The target is inosine-5'-monophosphate dehydrogenase from an uncultured archaeon.

Target sequence: MEESKWIREQRKKLDLTQGRLAKMAGVSQSLVAKIEAGSIDAAYSKVKRIIDTLEAAQFSREKAAKDIMHSGVSAISPKETVHAAAQKMRQLGISQLPVVDSGHVVGSISEQAMLAHFSTERGKASSLKVGDIMEEAFPTALISTPLSAIASLLRHHPAVLVMDKGRIAGIITKADILKAI

Starting minibinder sequence: MSGKVRDTTVVNLAPGITAIIDFRSDGSVVIIINKRRFFGSESEEVYLESIKDPKSRRLVQKEIDKYLKILKKYQ

Predicted complex (target, then binder):
Amino acid sequence: MEESKWIREQRKKLDLTQGRLAKMAGVSQSLVAKIEAGSIDAAYSKVKRIIDTLEAAQFSREKAAKDIMHSGVSAISPKETVHAAAQKMRQLGISQLPVVDSGHVVGSISEQAMLAHFSTERGKASSLKVGDIMEEAFPTALISTPLSAIASLLRHHPAVLVMDKGRIAGIITKADILKAI
Amino acid sequence: MSGKVRDTTVVNLAPGITAIIDFRSDGSVVIIINKRRFFGSESEEVYLESIKDPKSRRLVQKEIDKYLKILKKYQ
């Protein structure tokens, strides 16, 4: 790969001058210019500092969870019945709910979990409490978490809860991340 | 298997650097520092004490303490 041309392209995309990049990376401006021109065999550590600096600048511009999350998260108490959870899921058109007790996220419940217990509890699933069958909580992320990290979590989870100062600030689904990219 | 992931929390430490905190069923806590690169990412499992940046260490510690407090309440 022509690393020197790629470095120049990334710098320009970020609207940085060679001098500004050099200052940020802790190297001389002439070194940046020579690396971009391909006219020097620079030490790996100095090239790495330039690339690390470009990466930090690029990723600081990335949208975060707070920029795409849905506030007003619908949740259910572990003390409510499975029947109430099913009704809430139907009303909201969703297949999973976070389980919250006294402001704390304590688990999750899904249509699949309810179906599993229905087949073994022989008609008693609707009288069970959410706390009796709830599963692990959705993964959580702080409001500043970059979308790329959220997307990575969503590969293996149906939703991510967004937290701010110990409270649920929002929720992000696979559909939400796909819409934002 | 012993040590299945039970809960996960992600904390943003710096641009392109996140801590993934896995709370496992055997009571262990695994901290993975993920650093994004232009092509791919680098991940390293670390101990809390090995996190050199004090601000990052405090952020990770705070999330661990919060989880453990909730766990004690619901044991």

All structures and binding outcomes described here are computational predictions, and none has been measured.

The first design carries K35A, in the binder's third strand, and predicted affinity falls. In the starting binder, K35 forms a salt bridge with target D52 while lying near the like-charged target K48. The alanine variant cannot be placed reliably, but losing the attraction may cost more than relieving the repulsion gains. The starting binder remains the parent, the sequence on which further mutations are made.

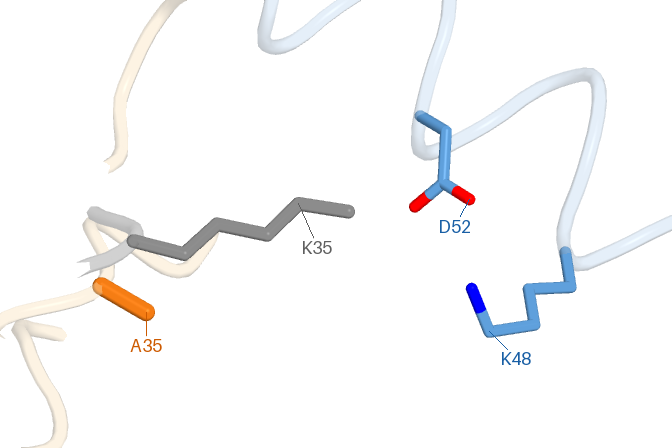
Binder K35A beside target K48 and D52, with the old side chain in gray, the new one in orange and target residues in blue. Throughout, dashed lines are the polar contacts of just the one model drawn; the text counts only contacts that most of the models share.

Combining R6K, T9N, F38L and I70H also lowers predicted affinity. In the parent, first-strand R6 grazes target E136, T9 hydrogen-bonds to target T140, and helical I70 rests against target H104. The binder's loop residue F38 nestles among target W6, I51, L54, E55 and Q58. No dependable complex emerges for the variant, and the loss cannot be assigned to any one mutation.

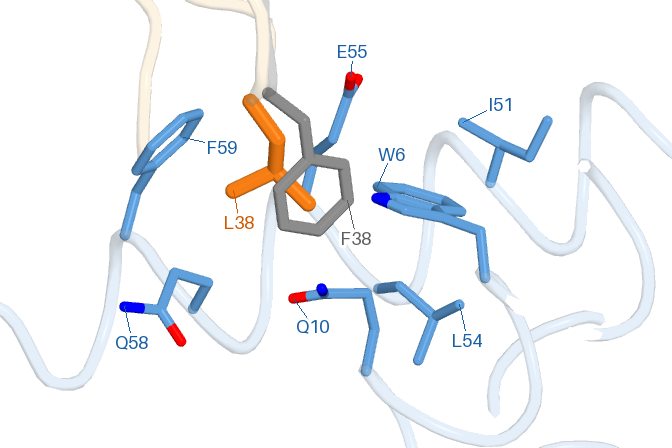
Binder F38L with target W6, I51, L54, E55 and Q58.

With F38L alone, predicted affinity again falls, and the binding mode is uncertain. Leucine is hydrophobic but smaller than phenylalanine, so it probably fills this helical patch of the target less completely. This mutation is harmful by itself, although that does not clear its companions in the previous design.

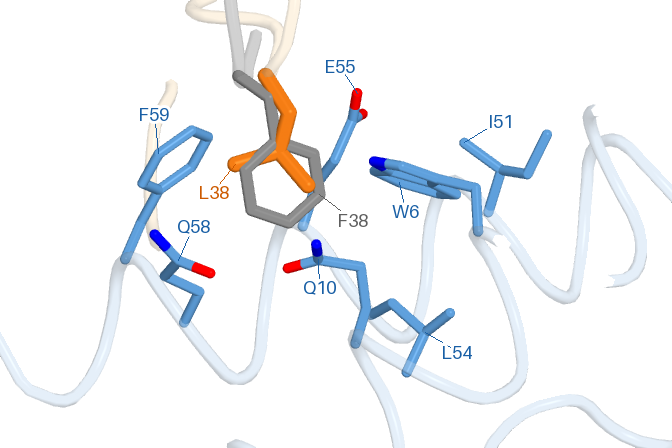
The single binder mutation F38L amid target W6, I51, L54, E55 and Q58.

G16V, in a binder loop, brings a fall in predicted affinity. The glycine only brushes target F59, but its neighbor P15 lies against target A56, F59 and S60. A branched side chain may crowd this spot or disfavor a backbone shape that glycine allows, though there is no trustworthy model of the variant complex to confirm either.

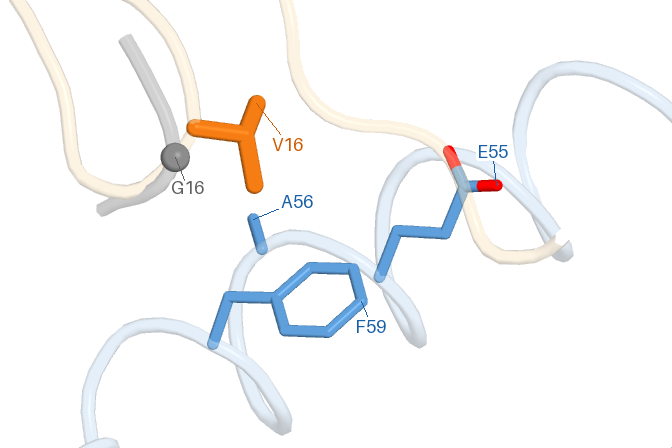
Binder G16V near target E55, A56 and F59.

The next design combines D7Q, N12L, K66T and Y74K, and predicted affinity rises sharply. In the binder's first strand, Q7 gives up the aspartate's hydrogen bond to the backbone of target A137 and makes only glancing contacts. L12 likewise loses a hydrogen bond to the backbone of target S144, but stays against target S144 and P146. In the binder's helix, T66 loses a faint contact with target G166, and in the following loop K74 still meets target V106 but no longer bonds to target D101.

Leucine may suit the nonpolar ring of target P146 better than asparagine does, but these contacts do not explain so large a gain, and no mutation is isolated. All four are carried into the new parent.

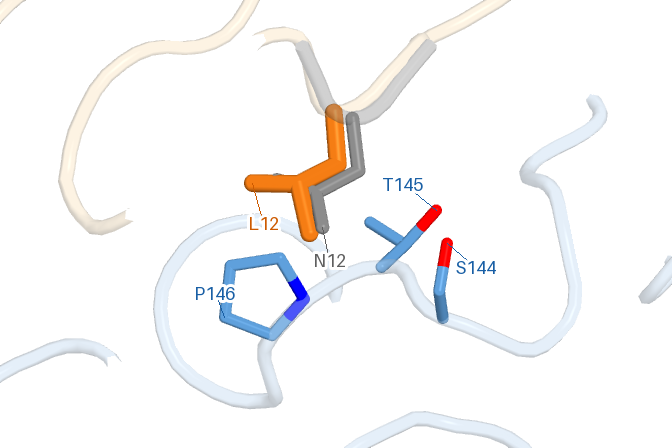
Binder N12L alongside target S144, T145 and P146.

I70V, in the binder's helix, leaves predicted affinity about the same. Valine leans on target H104 as isoleucine does, suggesting that the extra carbon adds little. The parent keeps I70.

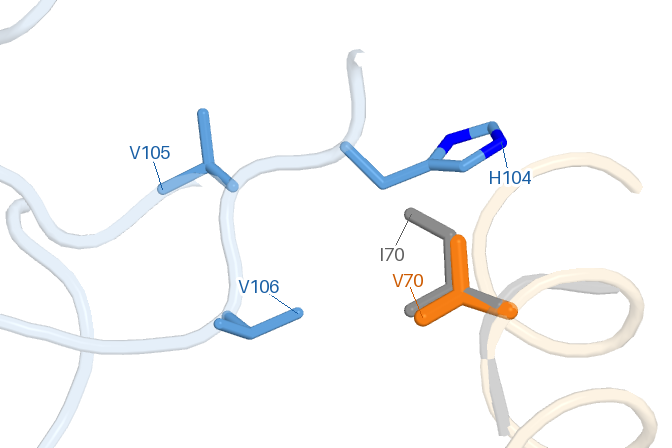
Binder I70V opposite target H104, V105 and V106.

When V5E, V10S, I70S and K73N are introduced together, predicted affinity falls steeply. In the parent, V10 pairs its backbone with that of target T140 and makes close contact with target T145 and L153. Binder I70 meets target H104, while V5 and K73 only skim target E136 and H104, respectively. The small, polar serine at position 10 could weaken the nonpolar support for the strand pairing. That remains a guess, because the mutations come together and the variant has no well-defined placement.

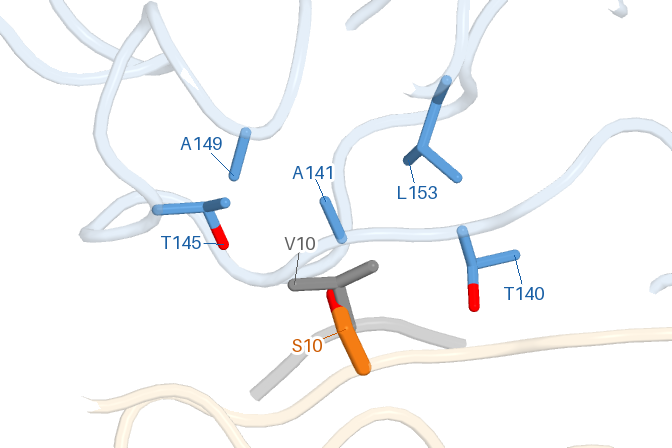
Binder V10S, with the variant laid onto the parent's pose, near target T140, T145, A149 and L153.

R37Y, in the loop after the binder's third strand, makes little difference to predicted affinity. Arginine forms salt bridges with target D52 and E55 but also approaches the positive target K48. Tyrosine keeps the contact with E55 and gives up both the attraction and the repulsion, which may roughly cancel. The mutation is not retained.

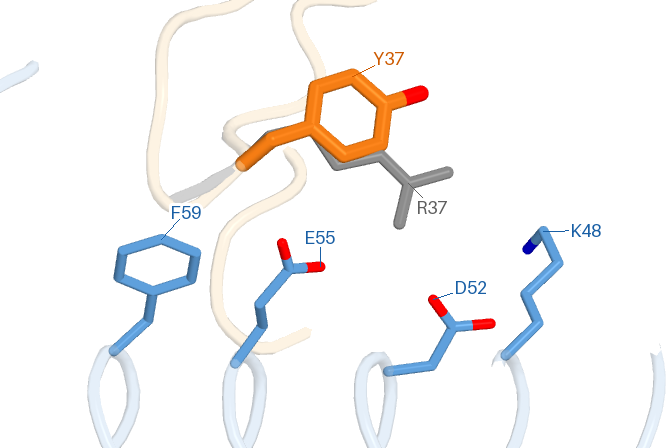
Binder R37Y among target K48, D52, E55 and F59.

With L12P, in the binder's first strand, predicted affinity rises markedly. Leucine touches target S144 and P146, whereas proline settles against target L142, S144 and T145, where a target strand gives way to a loop. The compact ring may fit this corner better, and its restricted backbone may help hold the binder in its bound shape. This design becomes the parent.

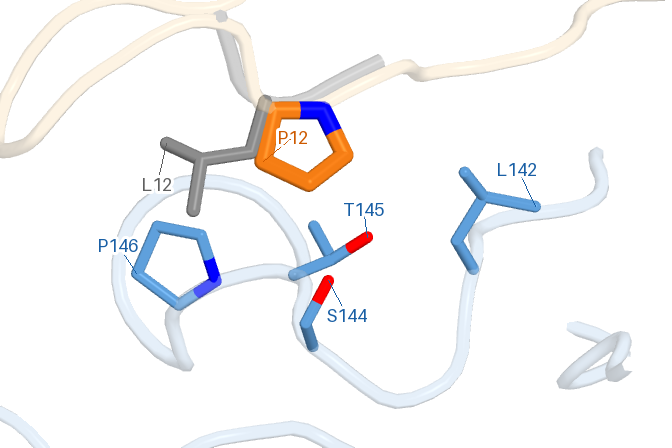
Binder L12P next to target L142, S144, T145 and P146.

On this parent, I70Q leaves predicted affinity essentially level. Glutamine lies against target H104 just as isoleucine and valine do, so this contact appears not to require a strictly hydrophobic side chain. I70 stays.

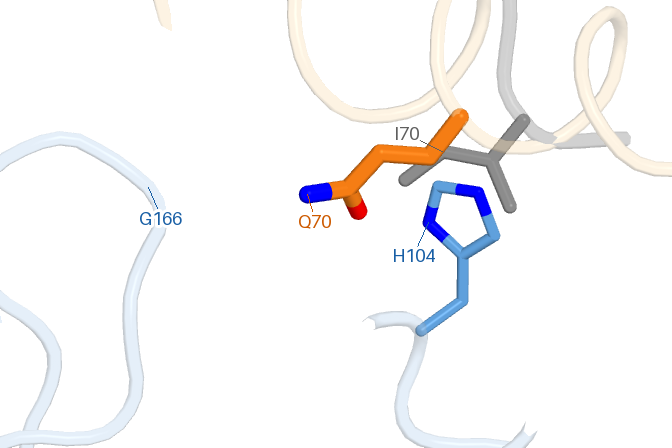
Binder I70Q with target H104 and G166.

A design bearing I32T, F38L, I70V and Q75N shows a fall in predicted affinity. Binder positions 32, in the third strand, and 75, at the C terminus, have no persistent target contact before or after, and V70 still meets target H104. L38 keeps its backbone hydrogen bond to target E55 and its contacts with target W6 and Q58. It also picks up target F59, but no longer reaches target I51 or L54. This is the clearest change at the interface, although an effect of I32T on the binder's fold cannot be excluded.

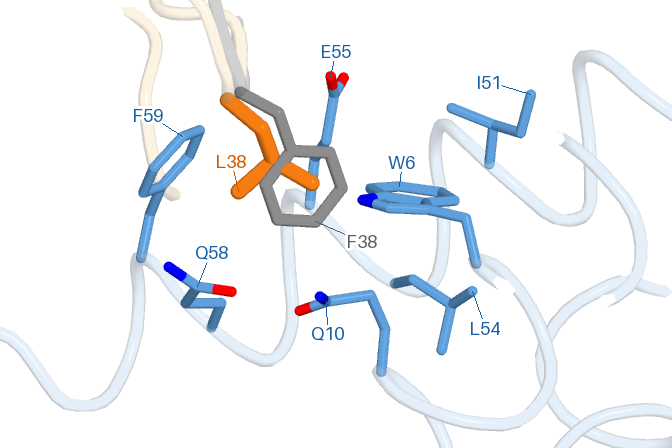
Binder F38L surrounded by target W6, I51, L54, E55, Q58 and F59.

Applied by itself to the same parent, F38L lowers predicted affinity. The contacts shift in the same way, away from target I51 and L54 and toward F59. Together with the result on the starting binder, this suggests that the aromatic ring's reach to those aliphatic side chains matters, and that touching F59 does not compensate. F38 is kept.

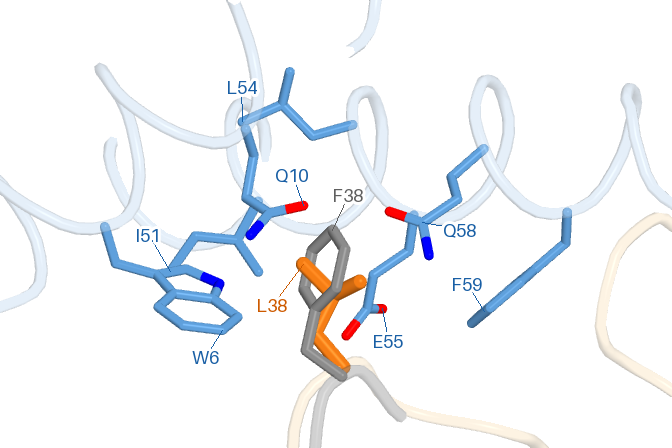
Binder F38L on its own, facing target W6, I51, L54, E55, Q58 and F59.

P12V, R36Y, R37Y and F38L together produce a large fall in predicted affinity, with no convincing bound arrangement. In the parent's third strand, R36 forms a salt bridge with target E62, hydrogen-bonds to target S148 and lies along target F59. Replacing both arginines removes positive charge facing target D52, E55 and E62, while the favorable P12 and F38 are lost as well. These losses probably compound, but the shares of R36Y and P12V are unknown. The parent is unchanged.

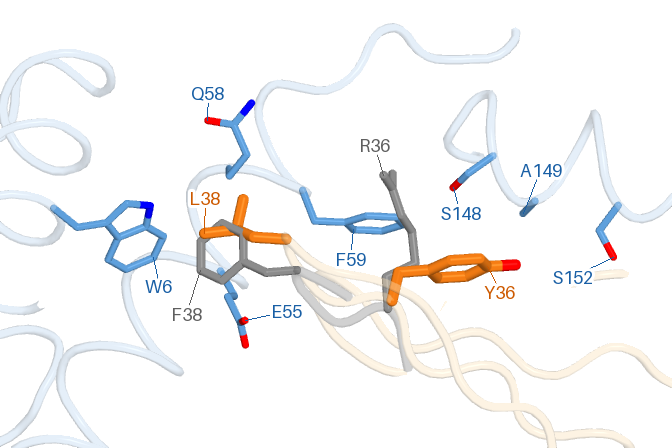
Binder F38L and R36Y with target W6, E55, Q58, F59 and S148.

Q75I leaves predicted affinity about where it was. Neither side chain at the binder's C terminus engages the target consistently, so the added hydrophobic surface seems to have no partner. The parent retains Q75.

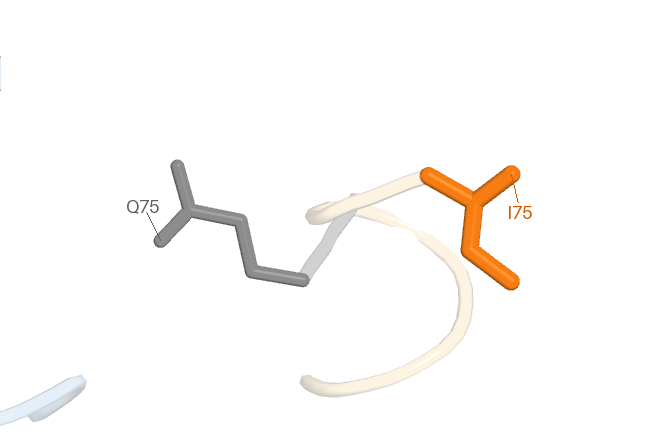
Binder Q75I, with the parent laid onto the new pose and no target residue close enough to be drawn.

K74Y restores the starting residue in the binder's terminal loop, and predicted affinity rises. In this parent, K74 has no lasting target contact. Tyrosine fits against target P78, D101, V106 and M134 and hydrogen-bonds to D101, pairing its ring with nonpolar neighbors and its polar character with the aspartate. Elsewhere, binder V5 gains contact with target E136, binder T9 bonds to the backbone of target T140, and binder Y67 also bonds to T140. Anchoring the end of the helix may therefore seat the wider interface. The mutation is kept, and it suggests that the earlier combined gain came despite Y74K, although the backgrounds differ.

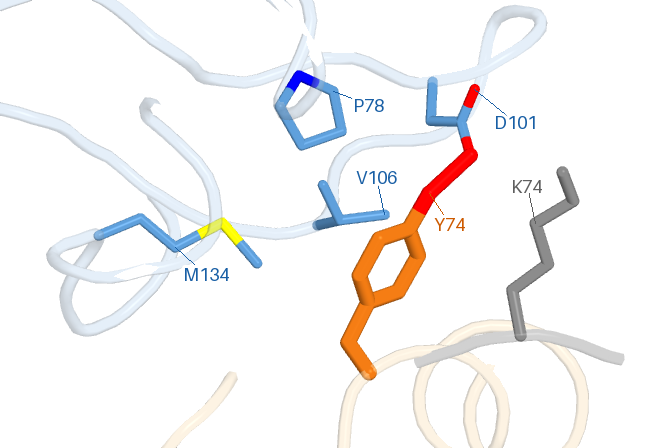
Binder K74Y, with the parent laid onto the new pose, beside target P78, D101, V106 and M134.

This design is the best overall, differing from the start by D7Q, N12P and K66T. Its predicted affinity is far higher than that of the starting binder, and its interface is modelled with confidence.

Final sequence: MSGKVRQTTVVPLAPGITAIIDFRSDGSVVIIINKRRFFGSESEEVYLESIKDPKSRRLVQKEIDTYLKILKKYQ

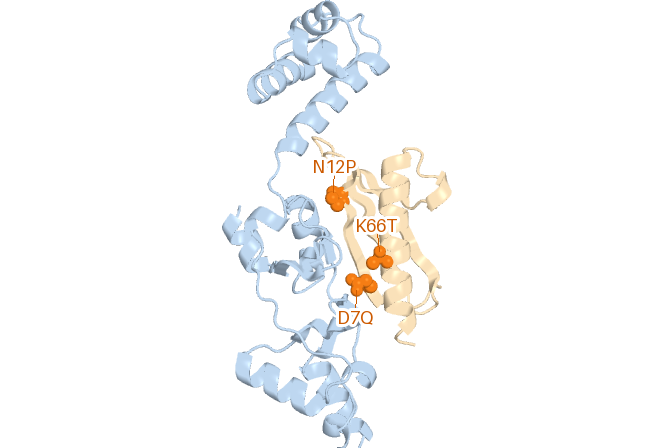
The whole final complex, with the target in pale blue, the binder in pale orange and side chains that differ from the start as orange spheres.

For this target, the predictions favor a binder strand that pairs its backbone with target A137 and T140, using binder positions 6, 8 and 10. The best design sets a nonpolar V10 against target L153, and at position 12 proline is strongly preferred to leucine beside target L142, S144 and T145. Aromatic anchors are also favored: binder F38 to reach target I51 and L54, and binder Y74 to cover target P78, V106 and M134 while bonding to D101. Binder R36 and R37 complement the acidic target E62, D52 and E55, although position 37 tolerates tyrosine and position 36 is never varied alone.

Binder position 70 accepts valine or glutamine, and position 75 accepts isoleucine, without predicted benefit. The predictions argue against leucine at 38, valine in place of G16, and alanine in place of K35, even though that lysine's salt bridge is absent from the final model. They also disfavor making binder V5, V10 and I70 polar together, a change seen only alongside K73N.